# Exploring a minibinder against a Halosimplex DUF7344 protein

Our target was a DUF7344 domain-containing protein from Halosimplex, possibly just one domain of it. Its binding site was mostly helical, mixing charged side chains with small and aromatic ones.

Here is the target: MSSQKPTTVPVSQLSEADDDLVYSALAVADRRFVLAMLADREGPVHLSSVADALAARKHDGTGSAESTVRSTTTALYHVHAPKLDDAGLARFDREAEEVELAVDAERVRDIVDLPSID

And here is the starting design, a 64-residue minibinder: MTEEEKEFVEFLVLVIRLGKFPPQPPGYPYYERLLEELAKREGLKDSSEGFDKLYKEAEKRAAQ

Predicted starting complex, target first:
Amino acid sequence: MSSQKPTTVPVSQLSEADDDLVYSALAVADRRFVLAMLADREGPVHLSSVADALAARKHDGTGSAESTVRSTTTALYHVHAPKLDDAGLARFDREAEEVELAVDAERVRDIVDLPSID
Amino acid sequence: MTEEEKEFVEFLVLVIRLGKFPPQPPGYPYYERLLEELAKREGLKDSSEGFDKLYKEAEKRAAQ
């Protein structure tokens, strides 16, 4: 019984978007990692840089590292970045292929340390 | 695979072969739901693992 408890303390205070959108965006570990990475940086970050960091974390020797980077970049562009943008957690500039944190970096650190990651 | 999953795999094959992002098919809410359903059906951790599964299939097809 792991899905319904709104015990994630900061989501309602993290973004102006609907709480369900924010919770849904944070339910996926890869998106939480992206937010943590953005919280450590000032200004927009190119998706290729985000993809390199995320892929390095995910890759465990199965398949090629290059394939993992390509898969990760594609997921960021078509799924993750749009989801974070809709939730008000990040701004996605599709033309520039850049993403930037849209919320308080300190609040993000509190959220990404939650035990629901694994 | 569902028909929607097959269509998404075909889109991913296009992305792989082009080496860049083509005009976007239906929006991310559709993809997220599709990936969530796939992950649940296959016992995967979350929708991101669902994506990885479909991407691997697309890579296999692109190599043919």

Every structure and binding outcome that follows was predicted by computer, not measured.

At the start, binder F11 and F21 lay against a target helix carrying Y77 and H78. From the binder's second helix, Y28 reached target D86, E32 paired with target R31, and L35 met target V79. Its third helix laid F51 and Y55 around target T74, while binder S48, D52 and E59 made polar contacts.

## 1. Positions 22 and 47

The first candidate changed P to I at position 22 and S to A at position 47. Predicted affinity rose, and both mutations were carried forward.

The loop proline had no lasting target contact, whereas isoleucine grazed target H78. In the third helix, serine and alanine alike only brushed target V28. Such faint contacts explain little, and neither mutation can take sole credit.

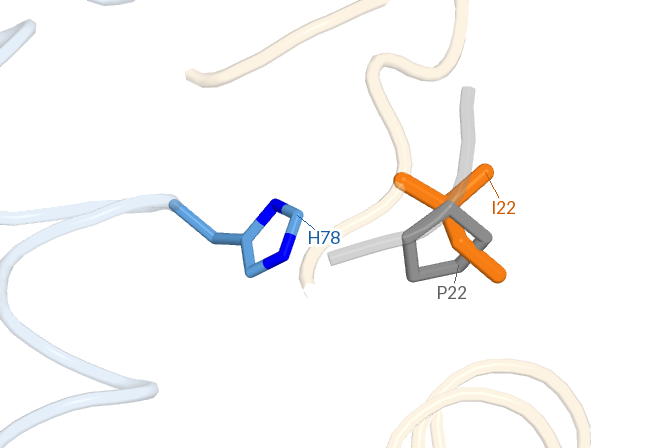
P to I at position 22 near target H78, with the old side chain gray, the new one orange and the target blue. The close-ups each come from a single predicted structure, whose polar contacts are dashed; a bond that most other predictions lack is treated as absent in the text.

## 2. Position 35

Next came L to I at position 35. It was predicted to be neutral and was not kept.

Leucine had rested against target V79, which isoleucine hardly reached. Apparently a similar hydrophobic residue could serve here without close packing.

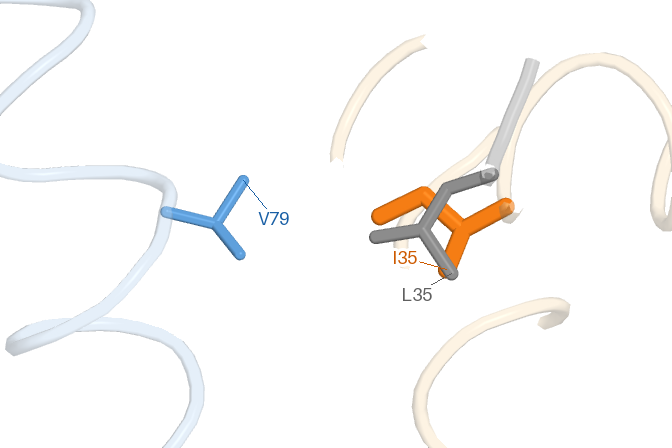
L to I at position 35, beside target V79.

## 3. Position 55

With Y to F at position 55, the ranking was essentially unchanged, so tyrosine stayed.

Both rings lay against target R70, S71 and T74. That suggests the ring did the work and the hydroxyl added little.

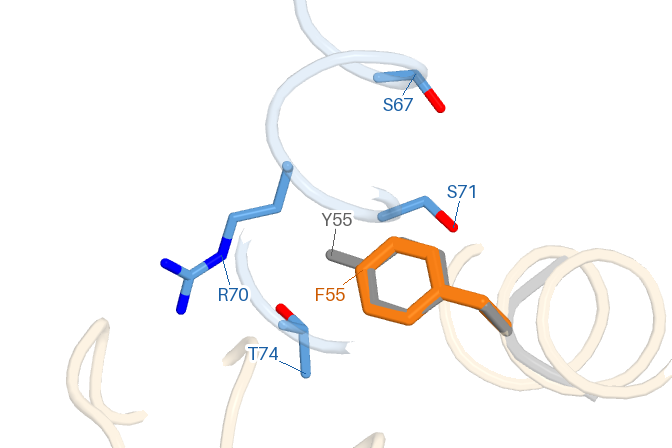
Y to F at position 55, with target S67, R70, S71 and T74.

## 4. Positions 12 and 32

This candidate combined L to G at position 12 with E to A at position 32. Predicted binding was far weaker.

Binder L12 had only skimmed target T74, while binder E32 had formed a salt bridge with target R31. Afterward, the binder could not be placed reliably. Glycine may have loosened the first helix, and alanine removed a charge, but we cannot separate those effects.

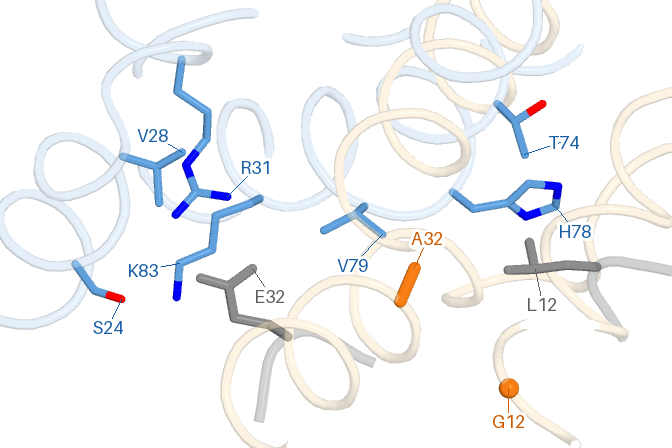
L to G at position 12 and E to A at position 32, overlaid on the earlier pose near target R31 and T74.

## 5. Positions 21 and 59

Changing F to V at position 21 and E to I at position 59 left predicted affinity about level. Neither was retained.

Phenylalanine had covered target T73, T74, Y77, H78 and E97; valine reached only Y77 and H78. Isoleucine gave up glutamate's hydrogen bond to target S67 and salt bridge to target R70, and binder D52 and Y55 also lost contacts. New contacts may have compensated: binder E32 met target K83, and binder E36 hydrogen-bonded to target S24.

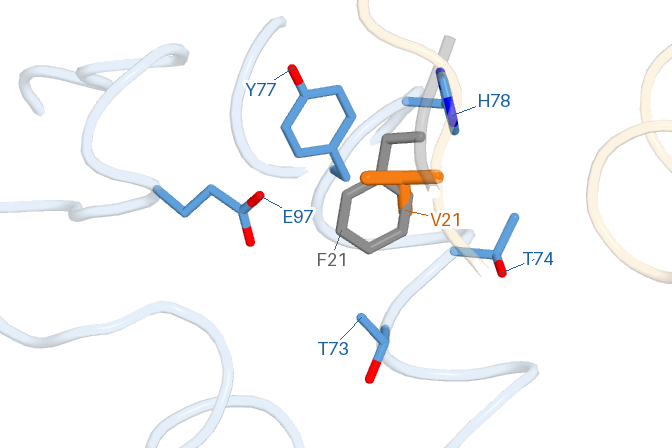
F to V at position 21, with target T73, T74, Y77, H78 and E97.

## 6. Positions 26 and 32

Then came P to M at position 26 with E to D at position 32. This candidate ranked higher and became the best design so far.

Neither residue at loop position 26 held a contact with the target. Aspartate kept the salt bridge to target R31, added one to K83, and nestled against target V79 and K83. Elsewhere, binder Q24 gained packing and hydrogen bonds with target H78, while binder F51 left target V79. This comparison alone could not tell us which mutation helped.

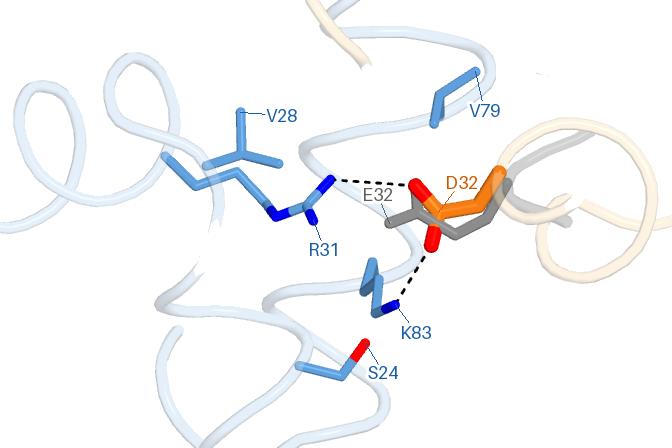
E to D at position 32, with target R31, V79 and K83.

## 7. Position 32

D to L at position 32 was predicted to be strongly deleterious.

Aspartate had bridged target R31 and K83, and with leucine no dependable binding arrangement emerged. A hydrocarbon side chain probably suited those positive neighbors poorly.

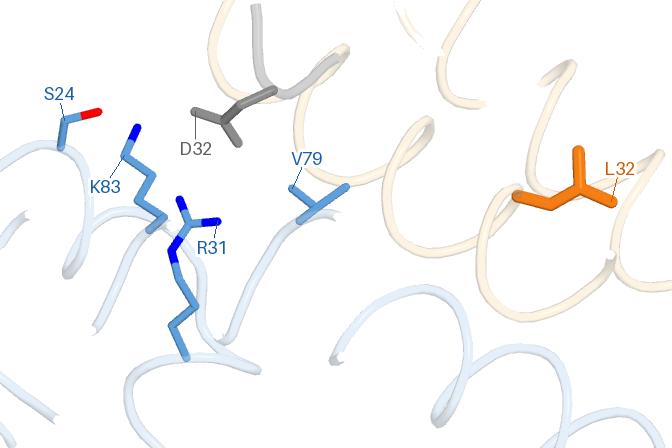
D to L at position 32, overlaid on the earlier pose near target R31, V79 and K83.

## 8. Position 46

With D to W at position 46, predicted affinity fell sharply.

In the best design so far, this loop aspartate sat against target V28 and hydrogen-bonded to the backbone of target A29. The mutant's placement was uncertain. Tryptophan cannot accept such a bond through its side chain, and it may also have crowded the loop.

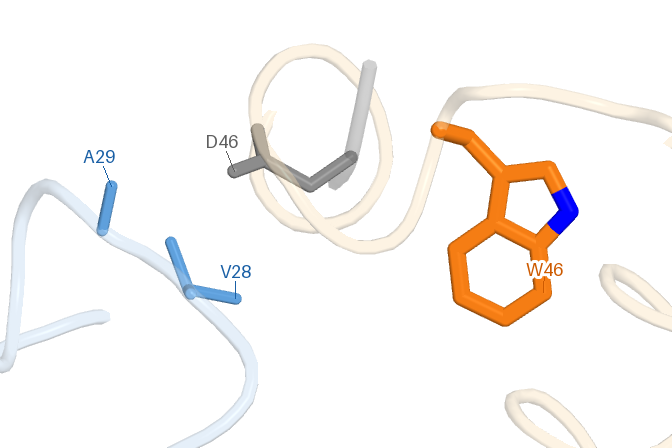
D to W at position 46, beside target V28 and A29.

## 9. Positions 21 and 59

The next candidate paired F to L at position 21 with E to D at position 59. It ranked lower.

Phenylalanine had touched target T73, Y77 and E97, but leucine kept only Y77. Aspartate merely grazed target S67 and R70, perhaps too short for glutamate's hydrogen bond and salt bridge. Binder D32 also lost target V79, and binder D52 its bond to target S71. Either mutation could have contributed.

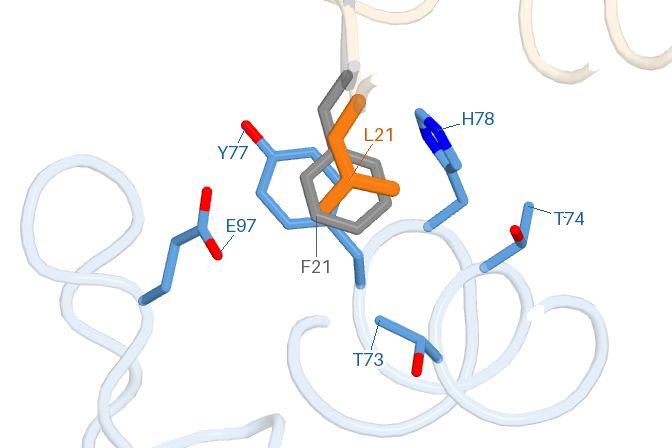
F to L at position 21, with target T73, Y77 and E97.

## 10. Positions 46 and 59

After D to H at position 46 and E to A at position 59, predicted binding was much weaker.

Neither new residue engaged the target consistently. Gone were the aspartate's contacts with target V28 and A29, and the glutamate's with target S67 and R70. Binder L35, S48 and Y55 lost packing too. Releasing two separate attachment points may have loosened the wider interface.

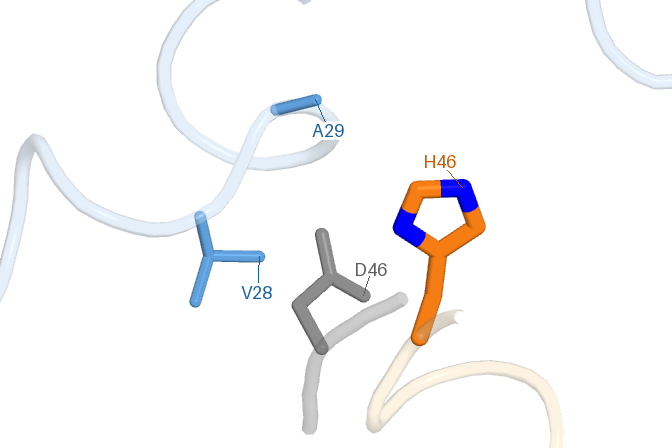
D to H at position 46, beside target V28 and A29.

## 11. Positions 28 and 55

Here we had Y to L at position 28 and Y to L at position 55. The candidate ranked far lower.

Binder Y28 had lain across target P82, K83 and D86, hydrogen-bonding to the last, while binder Y55 had covered target R70, S71 and T74. With leucines, the complex was poorly defined. Broad, flat rings probably mattered at one or both positions.

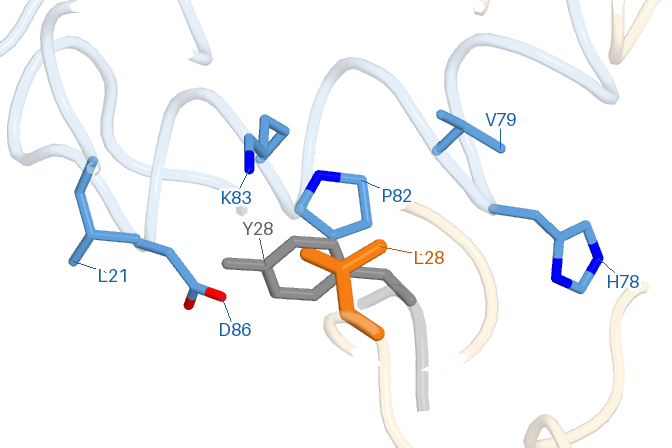
Y to L at position 28, with target P82, K83 and D86.

## 12. Position 51

On its own, F to L at position 51 made predicted affinity fall steeply.

From the third helix, phenylalanine had spanned target S71, T74 and A75, whereas leucine reached only A75. Hydrophobicity alone seemed insufficient: covering these small residues probably took the larger ring.

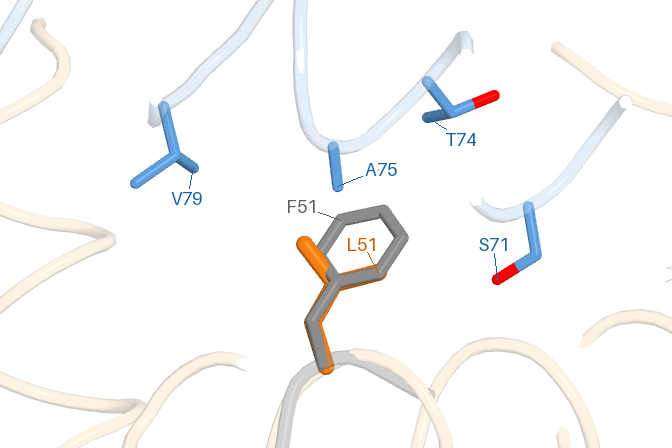
F to L at position 51, with target S71, T74, A75 and V79.

## 13. Positions 32 and 45

Together, D to W at position 32 and K to H at position 45 were predicted to be highly deleterious.

The loop lysine had only brushed target A29, while the aspartate had paired with target R31 and K83. No trustworthy placement remained. Replacing the acid with a bulky ring is a plausible cause, though histidine may have contributed.

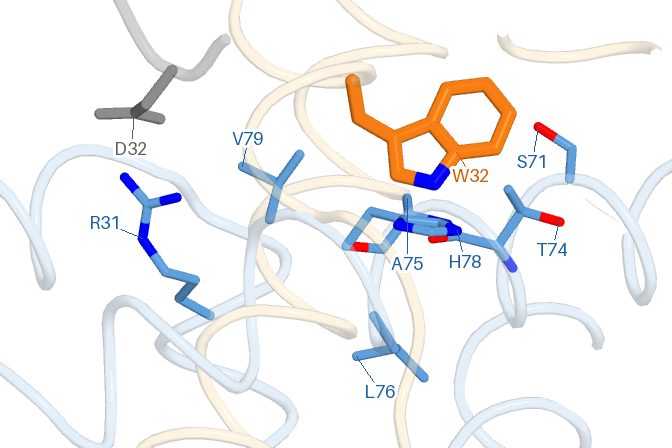
D to W at position 32, overlaid on the earlier pose with target R31, H78 and V79.

## 14. Position 35

For L to K at position 35, predicted binding was far weaker.

Leucine had leaned on target V79, and the lysine variant found no convincing fit. Since isoleucine had been tolerated earlier, the likely problem was a charge in a nonpolar spot, whether at the interface or within the binder's fold.

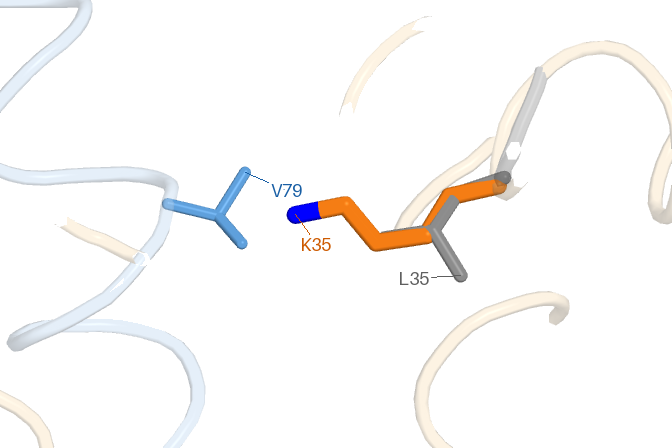
L to K at position 35, overlaid on the earlier pose beside target V79.

## 15. Positions 21 and 32

This candidate carried F to E at position 21 and D to K at position 32. Predicted affinity fell a long way.

Its contacts could not be modelled reliably, but consider the old neighbors. Glutamate replaced a ring beside target Y77 and the negative E97, and lysine replaced an acid between target R31 and K83. Either could have introduced charge repulsion.

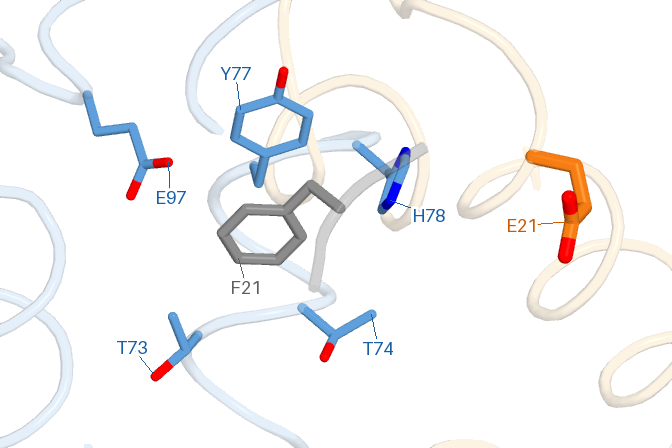
F to E at position 21, overlaid on the earlier pose near target Y77, H78 and E97.

## 16. Position 32

D to E at position 32 was predicted to be beneficial, and this candidate became the best design so far.

Glutamate preserved the salt bridges to target R31 and K83, although binder positions 32 and 35 both lost their packing against target V79. Its extra length may have improved the bridges' geometry.

Notice that this restored the starting residue. The design now differed from candidate 1 only by binder M26, so the net gain traced to that mutation. Without a stable target contact, methionine presumably acted indirectly, perhaps by reshaping the loop carrying binder Q24.

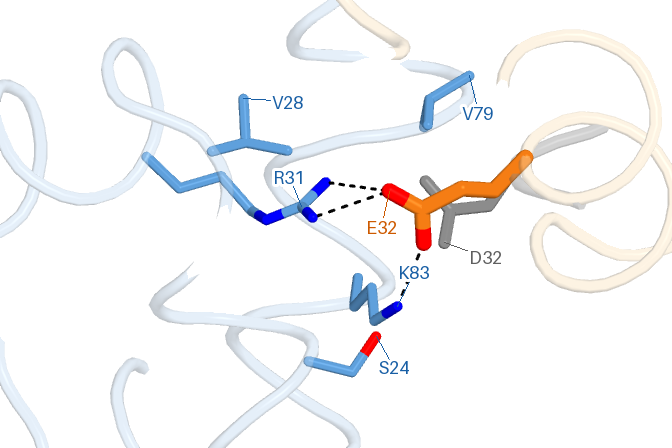
D to E at position 32, with target R31, V79 and K83.

## 17. Position 48

With S to I at position 48, the candidate ranked much lower.

Serine had tucked against target D30 and hydrogen-bonded to it; with isoleucine, the binder's position was unresolved. A bulkier side chain with no hydroxyl probably fitted badly beside that carboxylate.

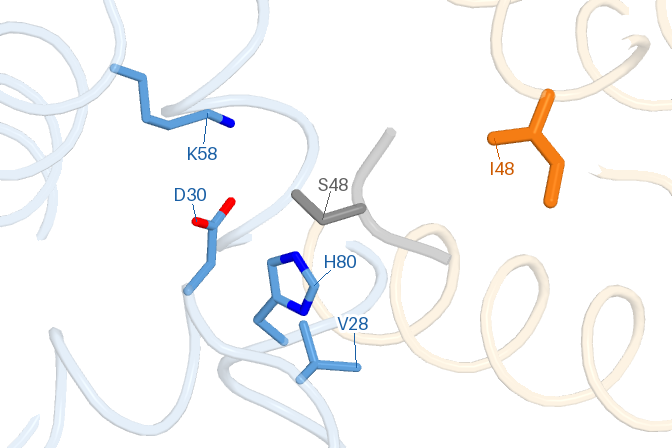
S to I at position 48, overlaid on the earlier pose near target V28, D30 and K58.

## 18. Position 21

Changing F to N at position 21 gave weaker predicted binding.

The ring had spread over target T73, T74, Y77, H78 and E97. Asparagine still touched target Y77 and hydrogen-bonded to target H78, but binder F51 lost target S71, and binder Y55 lost target R70. The new bond apparently could not repay the lost packing.

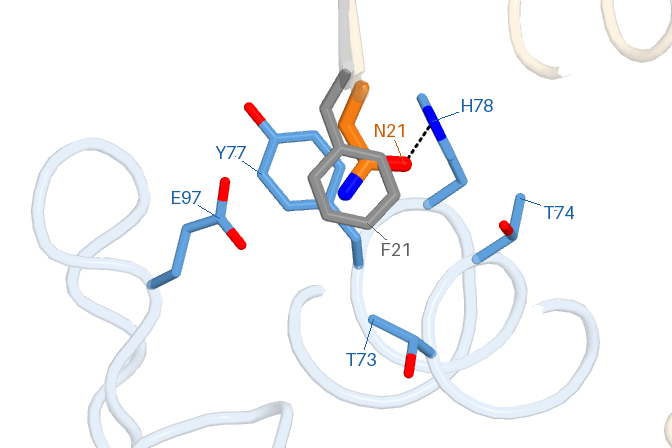
F to N at position 21, with target T73, T74, Y77, H78 and E97.

## The resulting design and its lessons

The best design overall was candidate 16: MTEEEKEFVEFLVLVIRLGKFIPQPMGYPYYERLLEELAKREGLKDASEGFDKLYKEAEKRAAQ

It ranked far higher than the start, with three net mutations: P to I at position 22, P to M at position 26, and S to A at position 47.

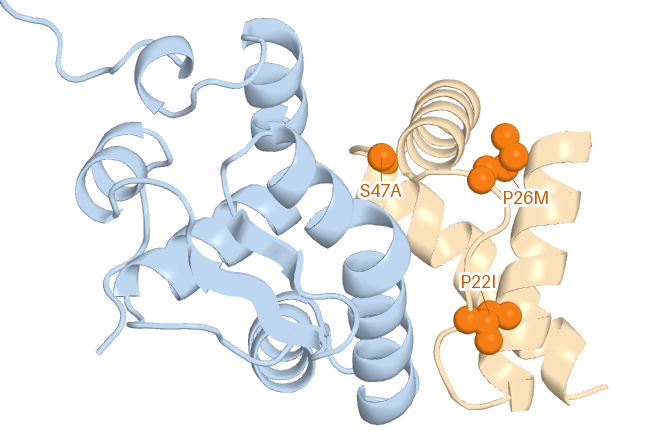
The whole final complex, with the target pale blue, the binder pale orange and side chains that differ from the start as orange spheres.

So what did this target want from a binder? The predictions favored aromatic rings against its helical surface: binder F21 by target Y77, binder F51 over target S71, T74 and A75, and binder Y28 and Y55, whose rings were only removed together. Phenylalanine also served at position 55, and valine was tolerated at position 21 alongside another mutation.

They also favored matched polar partners, especially an acid at binder position 32, preferably glutamate, between target R31 and K83. Small, polar S48 suited target D30, and binder D46 suited the region around target V28. Binder Q24, D52 and E59 reached target H78, K58 and R70 respectively, though none was mutated alone. Away from direct contact, methionine was preferred to proline at position 26.

Finally, the predictions argued against losing the negative charge at binder position 32, putting lysine at nonpolar position 35, adding bulk at position 46 or 48, and trading away ring surface for asparagine at position 21 or leucine at position 51.